# Minibinder mutations against an HNH nuclease domain

The target is an HNH nuclease domain-containing protein from the Terrabacteria group.

Target sequence: MGNKNIKTSKKEIVDYWFSIVDECGLSVDASEAHERCWRCGCEMSLERCHIIPDSLGGEDKASNLVLLCKRCHLENPNIADKDVMWDWLRAYGTSLYDIFWVKQGMKEYEFIYGKSVEEEFAERSITDVNHFDKIVKEQMRKTIFHFGHPYLNSATMAGVFRVSLKMWDKVN

Starting binder: MLTIVLILRIVYEMSGSPTLSARSYIRYFRDLQEEYPHLADDFQTAIDMAEEVVRSRDLEEKRRGVKRVIAYVEEVVKREMRRQ

Folding the sequences together gives this model.
Amino acid sequence: MGNKNIKTSKKEIVDYWFSIVDECGLSVDASEAHERCWRCGCEMSLERCHIIPDSLGGEDKASNLVLLCKRCHLENPNIADKDVMWDWLRAYGTSLYDIFWVKQGMKEYEFIYGKSVEEEFAERSITDVNHFDKIVKEQMRKTIFHFGHPYLNSATMAGVFRVSLKMWDKVN
Amino acid sequence: MLTIVLILRIVYEMSGSPTLSARSYIRYFRDLQEEYPHLADDFQTAIDMAEEVVRSRDLEEKRRGVKRVIAYVEEVVKREMRRQ
């Protein structure tokens, strides 16, 4: 990540981009862009991230920088192209804020286990989430909230669903 | 569709704020109107209910309002599941 030597400020990056971009469909607007991740929308500590990576000749200037949380920074495109980062941000652009990582977790669940959470419900003839929700809340309390908001990732959320389904099966 | 209800409940648990949850719900329901155009009026009702939560001045009224939004969406989902 070569952030140690970036001299362009976060304010400068926000001011540059939000003077020229169409905010429609983005995860953040100009008023939020300094405190919320431009991909997931979560309120977090933000890192200055190269559009064209430093190792591939990317410059330390606002036109080559965006603001992402650590989770999204680790996943961002690393390619010598000036458009792919914004294509990625717009593809994930959503008003879903706190919902984003729950949905990413459901996608991760399906990748890992070959079935969606919805299919797991159908196989168990679950037609009402009241009992399942209580199990999920307990697992989230033990796992996610102990580490705080920034450590919720798609794999952990998928794990919450998996353990919750195991606990469901023990009682039902 | 049942995961829609689960998502709403998880978001409220994570946030602990009825106002923040209702704002997230409004945005989510707009996405759902596009995904399920035949339910657009149903989700518009959910949006209107969530907006009332945001406008309410009393915390307990907000909390009850969030629960009503979730319950309403659950009924929409159950009805749609029976139709399929």

Every structure here, and every gain, loss or tie, is a computational estimate rather than a measurement.

## Helix 2 and the target's S95–L96 loop

The first mutant is D31V. In the starting binder, D31 sits on helix 2 and only grazes the target's S95 and L96. The predicted verdict is an improvement, and D31V becomes the incumbent. V31 makes no lasting contact with the target in this model, so the contacts do not explain the gain. One possibility is that an uncharged side chain is easier to accommodate near the target's L96 than a carboxylate, which prefers to stay in water.

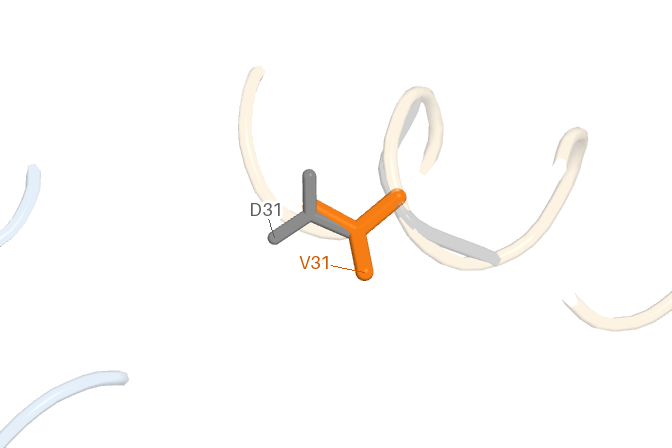
D31V, with no target residue close enough to draw; in the close-ups the old side chain is gray, the new one orange and target residues blue. Dashes in these pictures mark polar contacts in a single prediction; the text counts only contacts that most of the models share.

R27G/V54I changes two helices at once. The binder's R27, on helix 2, rests against the target's S95, while V54, on helix 3, has no steady partner on the target. With both mutations, the complex is predicted to form about as readily as before, so the incumbent stays. G27 just brushes the target's S95 and L96, and I54 makes no steady contact. The binder's R23 now meets the target's Y97, which may make up for the missing arginine.

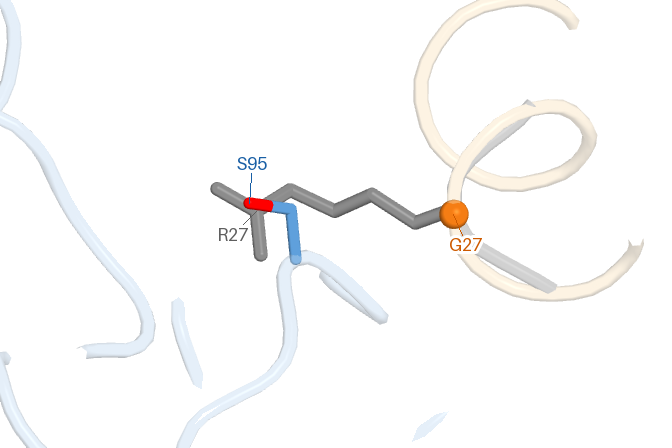
R27G, shown with the target's S95.

## Helix 1 and the residues that follow it

In L6W/L20S, the binder's L6 starts on helix 1 against the target's F121, F132 and D133, and L20 starts on helix 2, lightly touching the target's D98. The modelled interface is likely worse than the incumbent's, and neither mutation is kept. W6 reaches the target's V117, F121, F132, V136 and F161, and S20 hydrogen bonds to D98. The binder's R23 and R27 also gain contacts. However, its T3 loses the target's M106 and V117, along with a backbone hydrogen bond to E118. The large indole may crowd T3 out of place, though the two mutations are not tested separately.

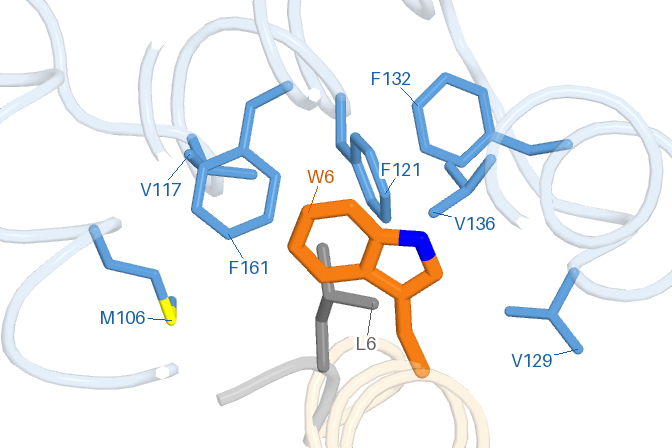
L6W, among the target's M106, V117, F121, V129, F132, V136 and F161.

I7L/T19S pairs two conservative mutations. The binder's I7, on helix 1, lies against the target's I99, K103 and M106; T19, early in helix 2, has no steady target contact. The mutant's predicted affinity is about the same, and the incumbent is unchanged. L7 keeps all three partners and adds the target's V102, while S19 stays out of contact. Leucine matches isoleucine in size and hydrophobicity, so it probably fills this patch about equally well.

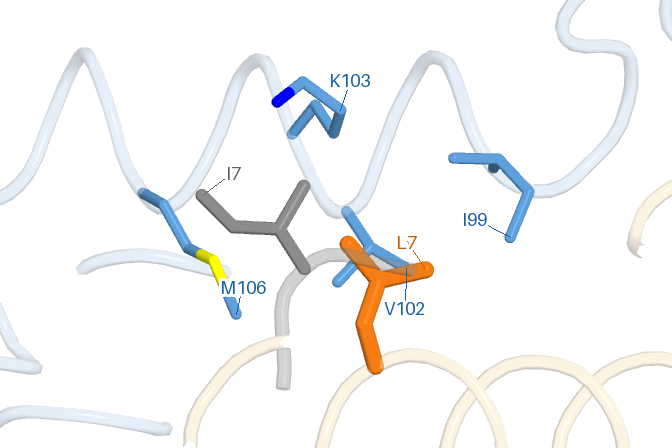
I7L, beside the target's I99, V102, K103 and M106.

G16Q falls in the binder's loop between helices 1 and 2, where G16 makes no regular contact with the target. As for this mutant, it is expected to bind far worse, and it is dropped. The model cannot place it on the target with confidence, so there are no new contacts to read. Glycine can take backbone angles that are costly for other residues, and the turn may need that freedom to position the two helices.

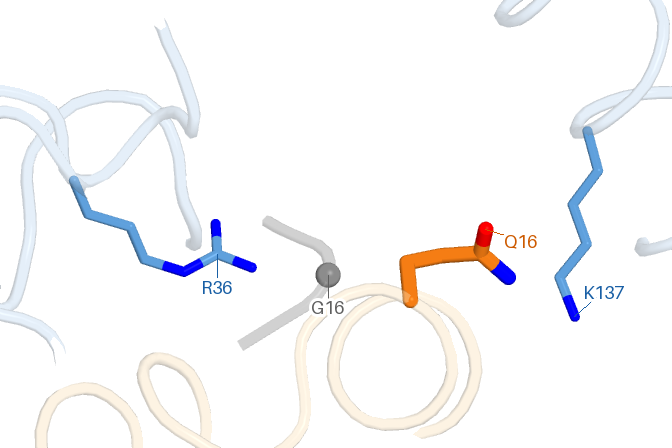
G16Q laid onto the earlier design's pose, with the target's R36 and K137.

## Helix 2 and the start of helix 1

L20Q/Y28H alters two positions on helix 2. The binder's L20 skims the target's D98, and Y28 leans on the target's I99. Compared with the incumbent, the pair is predicted to reduce affinity, and it is set aside. Q20 hydrogen bonds to the target's E32, and H28 contacts L96 in place of I99. A smaller, more polar ring may cover this hydrophobic spot less well, but the loss cannot be assigned to either mutation alone.

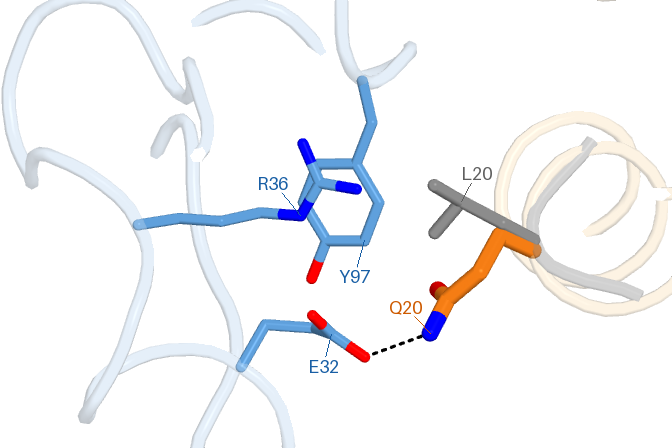
L20Q, with the target's E32, R36 and Y97.

T3W sits near the start of helix 1. The binder's T3 nestles among the target's M106, V117, E118 and F121, and hydrogen bonds to E118 through both its backbone and its side chain. The prediction is a large setback, so T3 stays. W3 keeps only the target's M106 and V117. The neighbours suffer too: the binder's L2 loses its backbone hydrogen bond to E118 and its contact with I126, and L6 loses F121. Tryptophan lacks threonine's hydroxyl and is probably too bulky to let this end of the helix settle against the target.

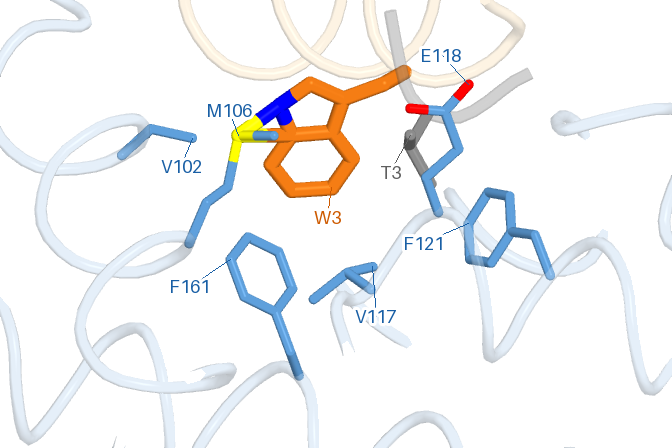
T3W, with the target's V102, M106, V117, E118, F121 and F161.

S24K returns to helix 2, where the binder's S24 makes only glancing contact with the target's D98 and I99. Upon this mutation, the complex is predicted to form much less readily, and the incumbent stands. K24 lies against the target's D98 and forms a salt bridge with it, yet the binder's T3 loses the target's F121. The long side chain may not fit where serine does, nudging the binder enough to disturb helix 1. A new salt bridge is no guarantee of a better design.

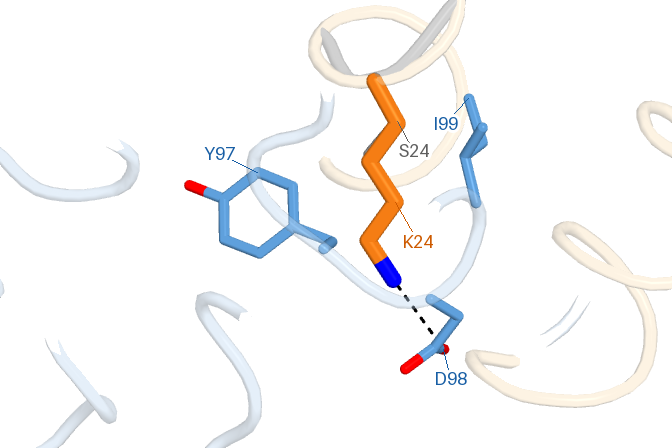
S24K, with the target's Y97, D98 and I99.

## The target's D98 region and the helix 1 face

T19S is now tested alone, at a helix 2 position where the binder's threonine has no steady target contact. The modelled interface is likely equal to the incumbent's, and the mutation is not carried forward. S19 also makes no steady contact. The binder's E13 loses a salt bridge with the target's R141, apparently at little cost. This tie suggests that I7L was also close to neutral in the earlier pair.

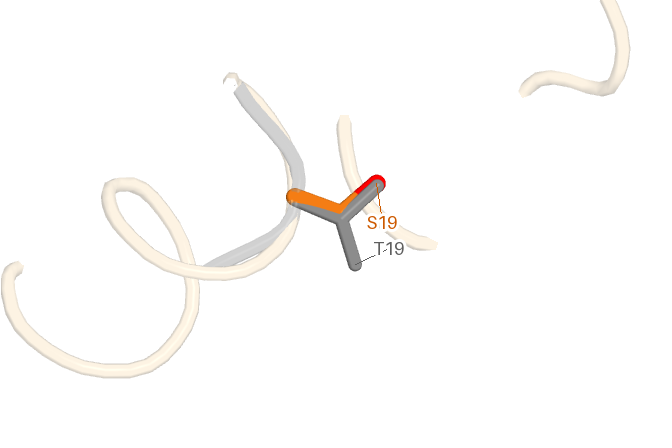
T19S, with no target residue near enough to be drawn.

L20E/E74S moves charge around the binder. L20 has only its faint contact with the target's D98, and E74, on helix 4, sits close to the target's similarly charged D128. Predicted affinity is roughly maintained, so the incumbent remains. E20 forms a salt bridge with the target's R36 but also comes near the acidic E43. S74 has no steady target contact, and the like-charge pairing with D128 is gone. The attraction and repulsion at position 20 may offset each other, and removing E74 brings no evident benefit in this combination.

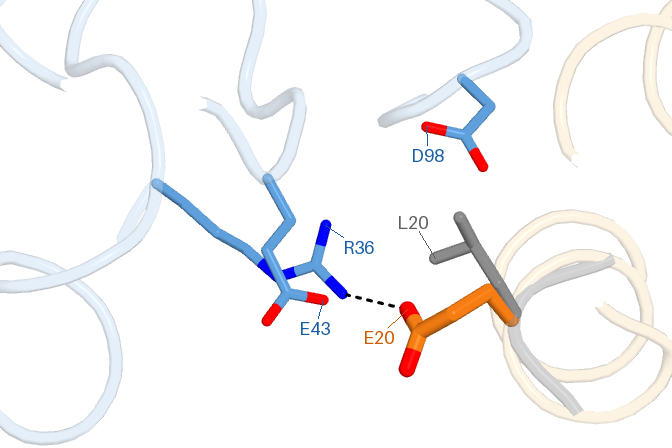
L20E, with the target's R36, E43 and D98.

E13F/L20R changes both interface helices. The binder's E13, late in helix 1, touches the target's K137 and makes a salt bridge with R141, while L20 still only grazes the target's D98. This mutant ends up binding better in the prediction and becomes the incumbent, joining both mutations to D31V. F13 spreads across the target's K137, M140 and R141. R20 lies against the target's D98, forms a salt bridge with it and hydrogen bonds to the backbone of E43. The binder's I7 also picks up the target's V102. An aromatic ring plausibly suits methionine and the aliphatic stems of lysine and arginine, and a positive charge suits D98, but this pair does not show which matters more.

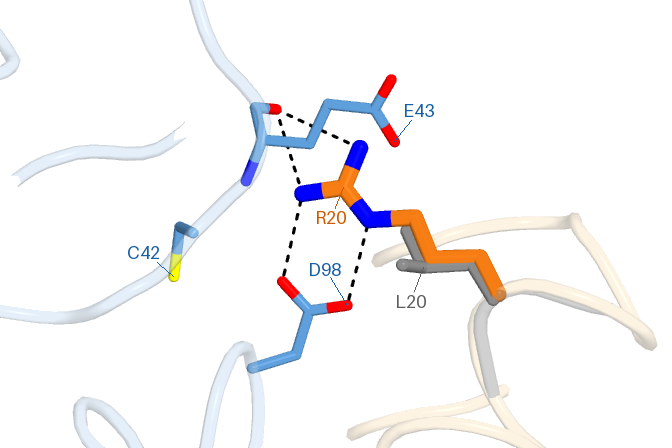
L20R, with the target's C42, E43 and D98.

I7A shortens a helix 1 side chain that now contacts the target's I99, V102 and M106. Compared with the incumbent, it is predicted to reduce affinity sharply, and it is discarded. No reliable placement on the target emerges. Since leucine was tolerated here, the position seems to need hydrophobic bulk more than one exact shape, and alanine probably leaves a gap.

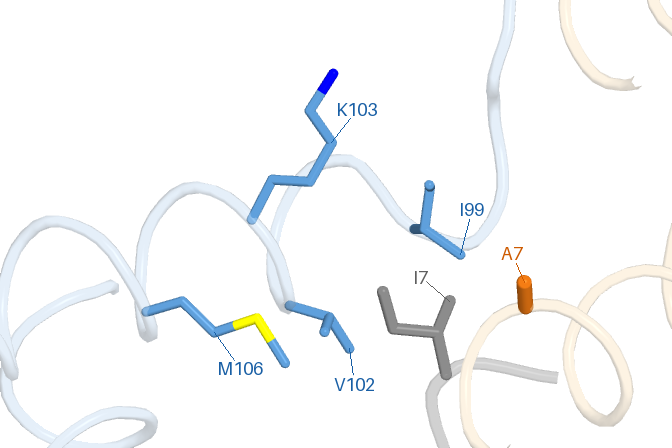
I7A, with the target's I99, V102, K103 and M106.

R20V replaces the binder arginine that pairs with the target's D98 and hydrogen bonds to the backbone of E43. In summary, the predicted change is neutral, and R20 stays. V20 just brushes the target's E32, G41 and D98. Nearby, the binder's S15, S17 and S24 gain contacts with the target's R36, E32 and I99, respectively. Meanwhile, binder S24 loses a hydrogen bond to the target's D98 backbone, and binder R27 loses its bonds to the target's E32 and Y97. This region appears able to trade one set of contacts for another. The tie hints that F13 supplied more of the earlier gain, although E13F is never tested alone.

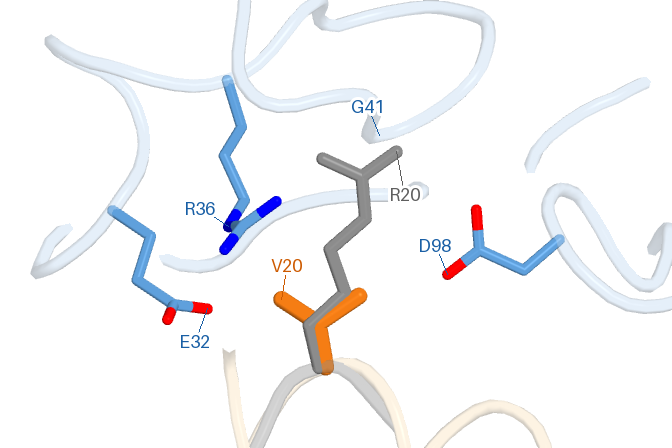
R20V, with the target's E32, R36, G41 and D98.

## The connecting loop and the N-terminus

S17N lies in the binder's loop between helices 1 and 2, where S17 has no steady contact with the target. With this mutation, the complex is predicted to form more readily, and the mutant takes over as incumbent. N17 makes no steady contact either, but the binder's S24 now rests against the target's I99, and R27 hydrogen bonds to the target's S95. The effect is probably indirect: asparagine is common in turns and may help seat helix 2.

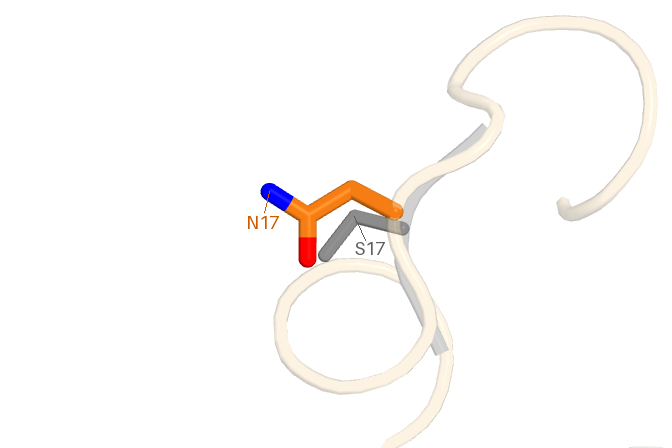
S17N, with no target residue within drawing range.

M1Y changes the binder's N-terminal residue, whose backbone hydrogen bonds to the target's E118. The modelled interface is likely far worse than the incumbent's, and M1 is retained. Y1 has no steady target contact, and the binder shifts on the target. Its L2 loses the target's D128, T3 loses F121 and I7 loses V102. Although the original bond comes from the backbone, the side chain seems to matter, perhaps because a rigid ring fits this end less easily than flexible methionine.

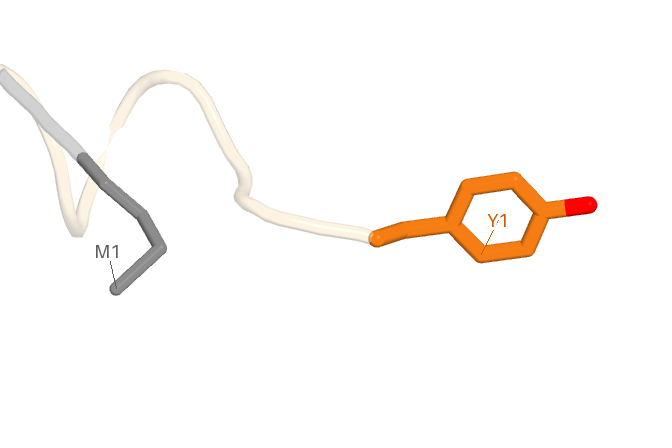
M1Y, with no target residue close enough to appear.

## What the target wants

The best design overall carries E13F/S17N/L20R/D31V. It has a confidently modelled interface and is predicted to bind far better than the starting binder.

Final binder: MLTIVLILRIVYFMSGNPTRSARSYIRYFRVLQEEYPHLADDFQTAIDMAEEVVRSRDLEEKRRGVKRVIAYVEEVVKREMRRQ

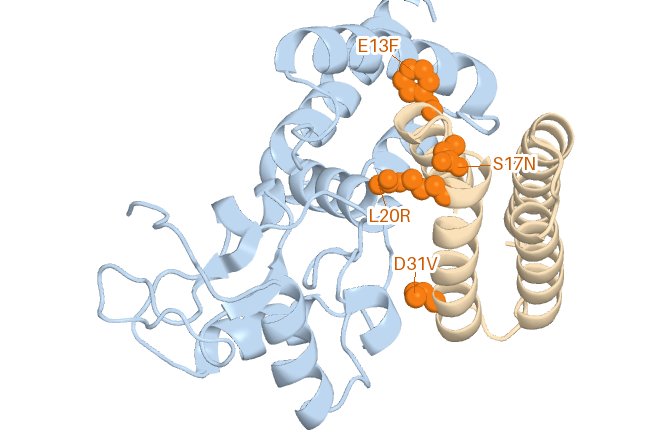
The whole final complex, with the target pale blue, the binder pale orange and the side chains that differ from the start as orange spheres.

The predictions favor an interface carried by the binder's helix 1. The backbones of M1, L2 and T3 hydrogen bond to the target's E118, and small, hydroxyl-bearing T3 adds a side-chain bond. Binder L2, L6, I7, I10, V11 and M14 cover a largely hydrophobic surface that includes the target's I99, V102, M106, F121, F132 and M140, while binder R9 pairs with the target's D133. Of these, L2, R9, I10, V11 and M14 are never mutated, so their roles rest on contacts alone. Position 7 appears to need isoleucine or leucine, and phenylalanine at 13 seems to suit the target's K137, M140 and R141.

Beyond helix 1, the predictions favor glycine at 16, asparagine at 17, a small serine at 24 and valine over aspartate at 31, which touches the target's L96 in the final model. Arginine and valine do about equally well at 20. The mutations to avoid are bulky aromatics at 1 or 3, alanine at 7, glutamine at 16 and lysine at 24. Tryptophan at 6 and histidine at 28 also warrant caution, though each appears only alongside a mutation at 20.